# Nanobody changes at the surface of an Enterococcus YxeA family protein

The target was a YxeA family protein from Enterococcus: MKKIIFTALPFLLASGGIFYWYHDNYGTNDYYTKINQAGTRTYIGEGAGHKVYKYRYKLASFNACGEELDIDFNSRKDHPMKKDAYLIVHVNHKKGVMGWEEIAKSQLPKKAENHLN

The starting nanobody, numbered sequentially along its chain: QVQLVESGGGLVQAGDSLTLSCAASGRTDSIVTMGWFRQHPGKEREFVASISLSLGSTYYADSVKGRFTISRDDVKNMVYLQMNSLKPEDTAVYYCAAIADGGYIDDEDYYDYWGQGTQVTVSS

In silico complex, binder last:
Amino acid sequence: MKKIIFTALPFLLASGGIFYWYHDNYGTNDYYTKINQAGTRTYIGEGAGHKVYKYRYKLASFNACGEELDIDFNSRKDHPMKKDAYLIVHVNHKKGVMGWEEIAKSQLPKKAENHLN
Amino acid sequence: QVQLVESGGGLVQAGDSLTLSCAASGRTDSIVTMGWFRQHPGKEREFVASISLSLGSTYYADSVKGRFTISRDDVKNMVYLQMNSLKPEDTAVYYCAAIADGGYIDDEDYYDYWGQGTQVTVSS
């Protein structure tokens, strides 16, 4: 009993420390969404003497537990993002969407997938 | 702000294997994806393979599936392309590239940083 406690406790503490370190250092939480809207072409500003436009998306997103977060972000290009693409989105609570990656539908967590059909 | 340096290219025979390396340096904390493109003589650059640095997922062009393997070493900030069963049609300049904020892995317009390229020549 003491031997099991002595070996198991460091693993639990290390796991907890790794979890907090990850959240503290990355500053974002992961959400999943689908590009199921056309987006709105939006004036962003001026660059190199030209007006700059991007497509704005207001989408529902869901974390691995199925908890909803509404996200608001712009495309990187002056054309719509791929229709029906699934994304993992890296969200900071102050700054919003910090980055994203396209993923296959099979990479969605089950609870997020249930909301994104 | 991010520098990518390829190495490992060269001349090999058909059927041989070769490993390409890409060293990333600078402000790499924003990089979400690293990948490889290649450019055949007189042709447009084409997607070869990519790896997500956040998820570890790998993606391959159909022409290299089953022959090429992309991998990474997070400690060294290195990405590798293991190329097996090389064919003369694999002859190209191979470029390492990286996506900073977000993008589609097979669209070169989303890649923010590019290496200088390394020549791979496969003789029959």

None of these binders was made or assayed, so all structures and binding effects are computational predictions.

## CDR2 and the target's E101

The first mutant was S54->P, at a CDR2 serine that hydrogen-bonded to the target's E101. Predicted affinity was far lower than for the starting design, which remained the baseline. No reliable pose emerged. Proline has no hydroxyl or backbone NH to offer a carboxylate, and it may also have distorted the loop.

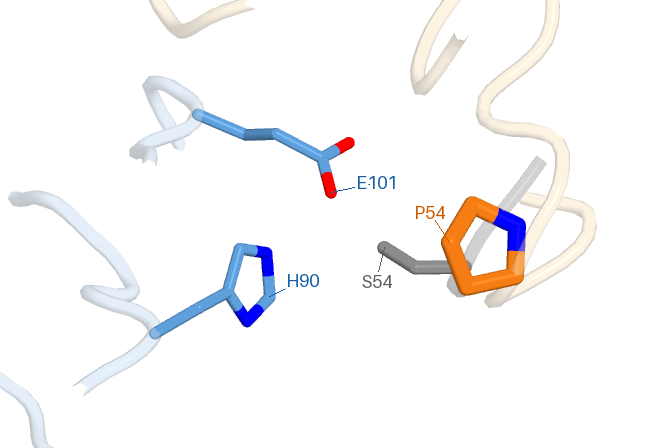
S54->P laid onto the earlier pose, with the old side chain gray, the new one orange and the target's H90 and E101 blue. The close-ups each come from a single predicted structure, whose polar contacts are dashed; the discussion ignores those that don't recur across predictions.

S52->N/S57->I replaced serines that hydrogen-bonded to the target's E101 and Q107, respectively. The pair was predicted to weaken binding and was dropped. Its placement was uncertain, but asparagine may have been too long for the first bond, and isoleucine's side chain could not make the second.

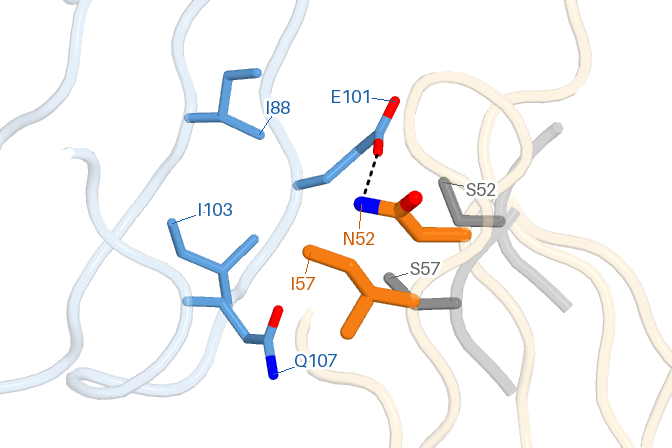
S52->N/S57->I with the target's I88, E101, I103 and Q107.

## CDR3 and CDR2 around the target's W100, R76 and E101

D101->F changed a CDR3 residue whose backbone hydrogen-bonded to that of the target's W100. The modelled interaction got stronger, and this mutant became the baseline. The backbone bond persisted with no new contact, so the contacts did not explain the gain. In later models the ring lay against the target's R76, a plausible partner for an aromatic face.

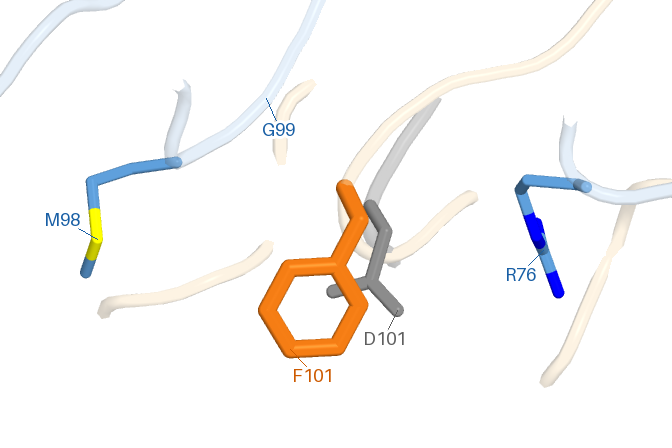
D101->F with the target's R76, M98 and G99.

In L53->Y/D112->E, the CDR2 leucine had only grazed the target's E101, while the CDR3 aspartate formed a salt bridge with its R76. This was computed to be unfavorable and was discarded. With no dependable pose, either the bulky tyrosine or the longer acid could have been responsible.

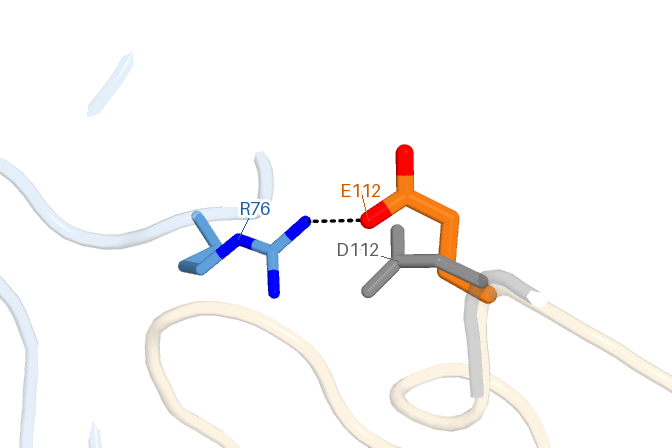
D112->E with the target's R76.

S52->R again replaced a serine bonded to the target's E101. Predicted affinity fell far below the baseline's, and the complex could not be modelled with confidence. Despite its complementary charge, arginine probably needed more room than this position offered.

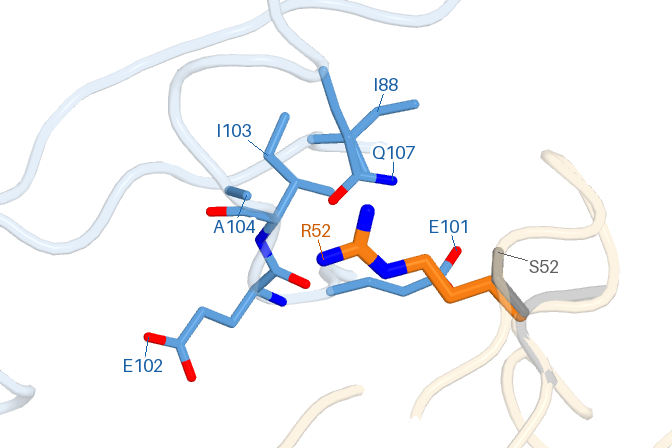
S52->R laid onto the earlier pose, with the target's I88, E101, E102, I103 and Q107.

I105->P altered a CDR3 residue that had no consistent contact with the target. It was predicted to be harmless but no real help, so the baseline stood. The proline made no lasting contact either, which fit the neutral result.

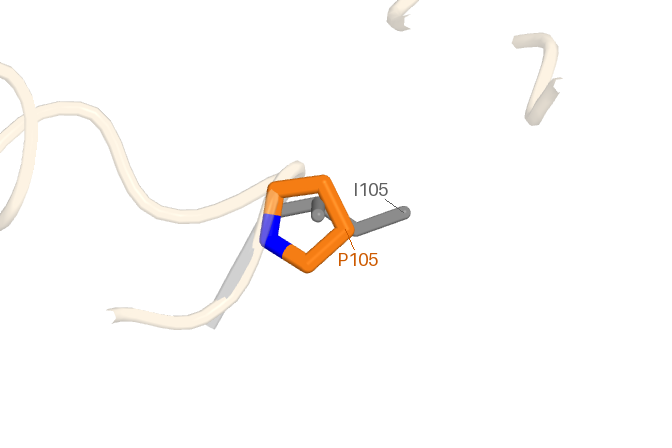
I105->P, with no target residue close enough to be drawn.

L53->I/G102->P combined the leucine at the fringe of the target's E101 with a CDR3 glycine whose backbone hydrogen-bonded to the target's R76. It was predicted to be very harmful and was not kept. The pose was unreliable. Proline's restricted backbone seemed a likelier cause than the conservative leucine swap, though neither was tried alone.

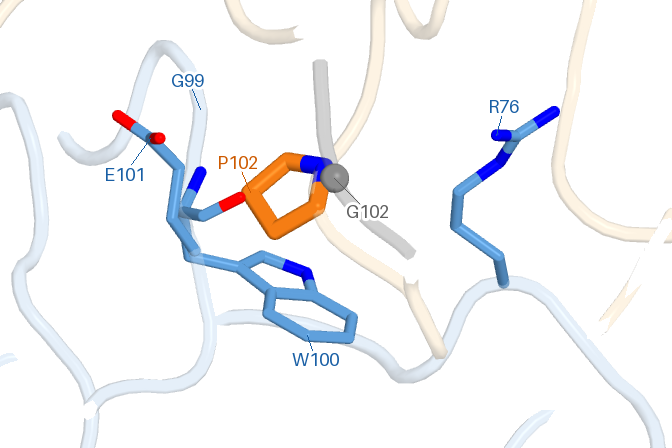
G102->P laid onto the earlier pose, with the target's R76, G99, W100 and E101.

## CDR1 and CDR3 along the target's strand

V32->L/T33->H changed neighbors in CDR1: the valine rested against the target's E101, and the threonine just brushed it. Predicted affinity was much higher, and both changes entered the baseline. L32 now reached the target's H90 and G99 as well as E101, and H33 hydrogen-bonded to E101.

Elsewhere, the binder's G103 gained backbone hydrogen bonds with the target's W100 and E102. The binder's S57 and Y59 lost their bonds to the target's Q107, although S57 still leaned on it. Fuller packing and an added polar partner probably seated the nanobody better along the strand, but the credit could not be divided between the changes.

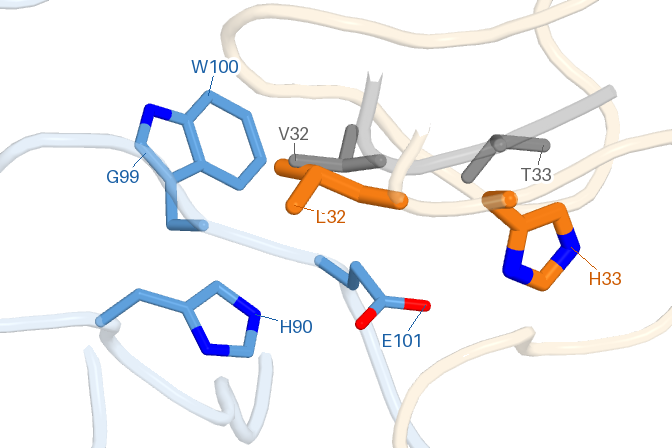
V32->L/T33->H with the target's H90, G99, W100 and E101.

Y59->N/G102->E came next. The CDR2 tyrosine by then only skimmed the target's E102, I103, A104 and Q107, and the glycine still made its backbone bond to R76. The modelled interaction got far weaker, leaving the baseline unchanged. No trustworthy pose was found. An acid near arginine might look attractive, but binder position 102 may have had no room for a side chain, and the loss of the tyrosine could also have mattered.

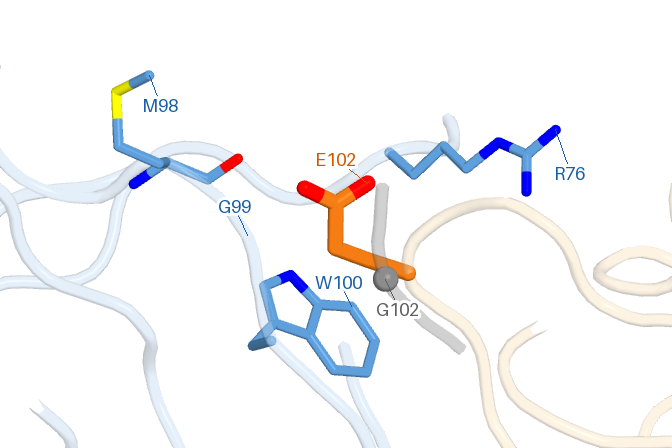
G102->E with the target's R76, M98, G99 and W100.

G103->A added just a methyl group to the binder glycine that paired with the backbone of the target's W100 and E102. It was computed to be strongly unfavorable and was set aside. The model gave no clear binding arrangement, suggesting that this close pairing needed glycine's small size or its unusual backbone angles.

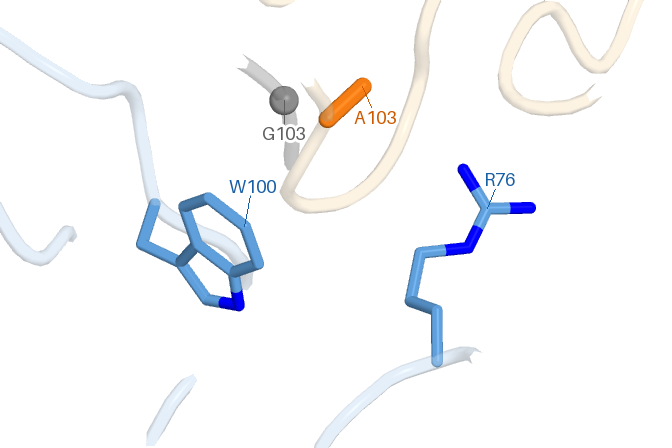
G103->A with the target's R76 and W100.

L32->E/D112->V replaced the leucine lying against the target's H90, G99 and E101, along with the aspartate bridging to its R76. The combination was predicted to weaken binding severely and was rejected. The pose was uncertain, but there was a plausible cost on each side: an acid placed beside the target's E101, and a valine unable to form the salt bridge.

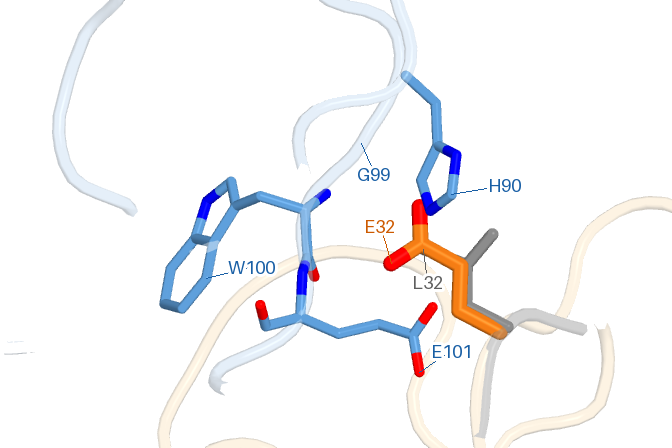
L32->E laid onto the earlier pose, with the target's H90, G99, W100 and E101.

## CDR3 between the target's E102, K82 and R76

I105->P was tried again, on a baseline where the isoleucine now touched the target's E102 and hydrogen-bonded to it through the backbone. This time it was predicted to be helpful, and it was carried forward. The proline kept only a glancing contact, but the binder's D106 no longer sat close to the like-charged E102. Relief of that repulsion, perhaps with a stiffer loop, may have outweighed the lost bond. The effect of the same change evidently depended on its surroundings.

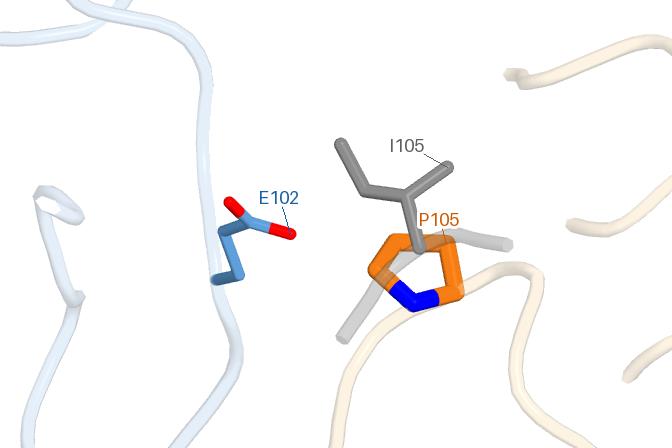
I105->P with the target's E102.

F101->Y added a hydroxyl to the binder residue that lay against the target's R76 and shared a backbone bond with W100. Predicted affinity was about the same, so phenylalanine stayed. Tyrosine preserved both interactions, and its hydroxyl apparently added nothing.

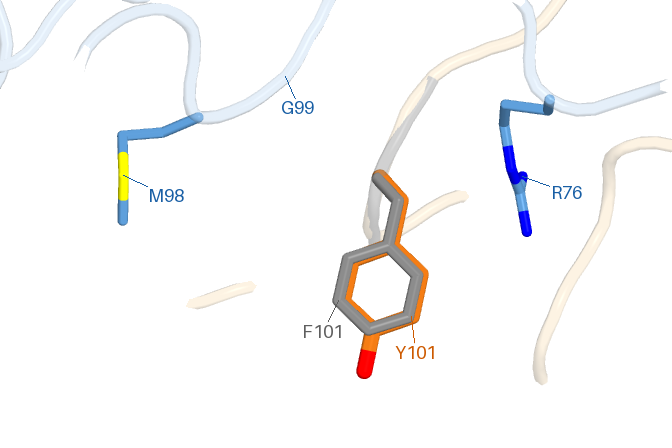
F101->Y with the target's R76, M98 and G99.

R27->V/G102->V changed a CDR1 arginine with no stable target contact and the glycine bonded to the target's R76. Predicted affinity dropped sharply, and the baseline was retained. No convincing pose remained. Since the arginine was not holding the target, crowding at binder position 102 was the likelier cause.

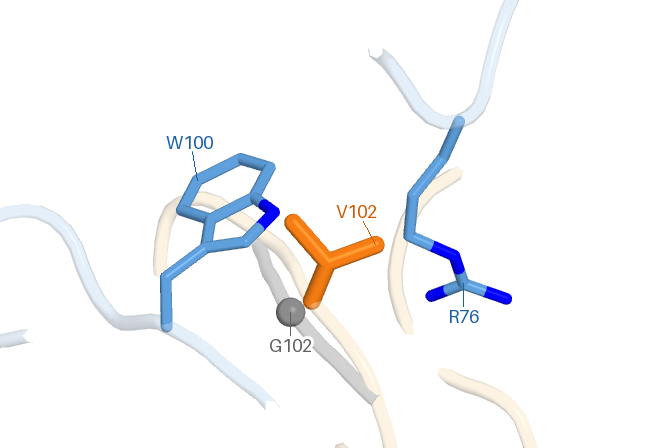
G102->V laid onto the earlier pose, with the target's R76 and W100.

R27->L/Y104->M changed the same arginine and a CDR3 tyrosine, which hydrogen-bonded to the backbone of the target's K82 and nestled against K82, W100 and E102. This mutant was computed to be highly unfavorable and went no further. L27 stayed off the interface, while M104 contacted the target's M81, L87, W100 and E102 without the hydrogen bond.

The wider interface shifted too. The binder's A100 gained a backbone bond to R76, and its D106 formed a salt bridge with K82 but again approached the target's E102. The binder's D29 lost a bond to the target's Y22, L32 left H90, and G103 lost its pairing with E102. The tyrosine's ring and hydroxyl had probably anchored the loop, though that change was not isolated.

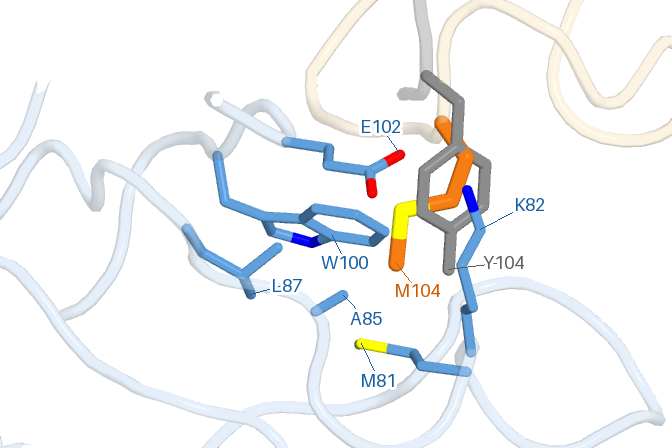
Y104->M with the target's M81, K82, A85, L87, W100 and E102.

G102->R/D112->N changed the glycine and the aspartate that both engaged the target's R76. The modelled interaction got much weaker, and neither change was adopted. The placement was again doubtful. Removing the binder's acid while adding a large cation near R76 probably hurt both charge matching and fit.

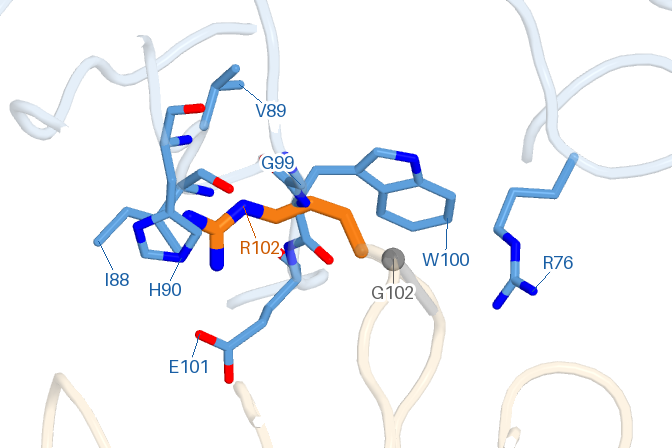
G102->R laid onto the earlier pose, with the target's R76, H90, G99, W100 and E101.

## The whole interface

The best design carried V32->L/T33->H/D101->F/I105->P: QVQLVESGGGLVQAGDSLTLSCAASGRTDSILHMGWFRQHPGKEREFVASISLSLGSTYYADSVKGRFTISRDDVKNMVYLQMNSLKPEDTAVYYCAAIAFGGYPDDEDYYDYWGQGTQVTVSS

Its predicted affinity was far higher than at the start, and its interface was modelled with confidence, with the binder's S57 and Y59 again hydrogen-bonded to the target's Q107.

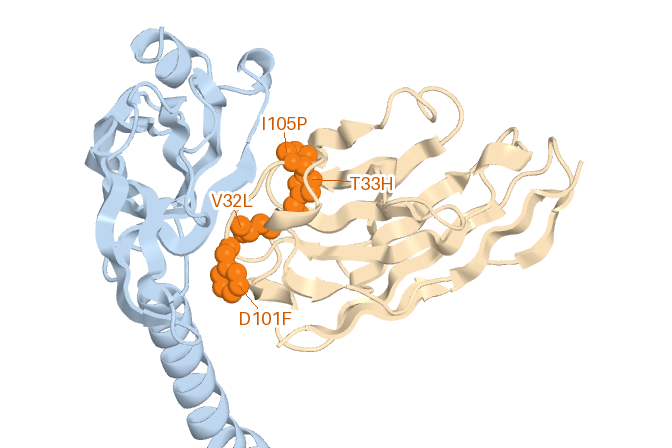
The final complex, with the target pale blue, the binder pale orange and the side chains that differ from the start as orange spheres.

Around the target's E101, the predictions favored hydrogen-bonding side chains at binder positions 33, 52 and 54: histidine at the first and small serines at the others. Nonpolar packing came from the binder's L32, against the target's H90 and G99, and L55, against I88 and I103.

Along the target's W100 to E102, they favored close backbone pairing, with an aromatic residue at binder position 101 and glycines at 102 and 103. Every mutant that replaced either glycine fared far worse, although position 102 was never changed alone. The best models also kept the binder's Y104 against the target's K82 and W100, Y110 against R76 and K77, and D112 in a salt bridge with R76. Proline at binder position 105 helped only once the CDR1 changes were present.

The predictions argued against larger residues at binder position 52, proline at 54, side chains on the CDR3 glycine pair and, more tentatively, acids close to the target's E101 or E102.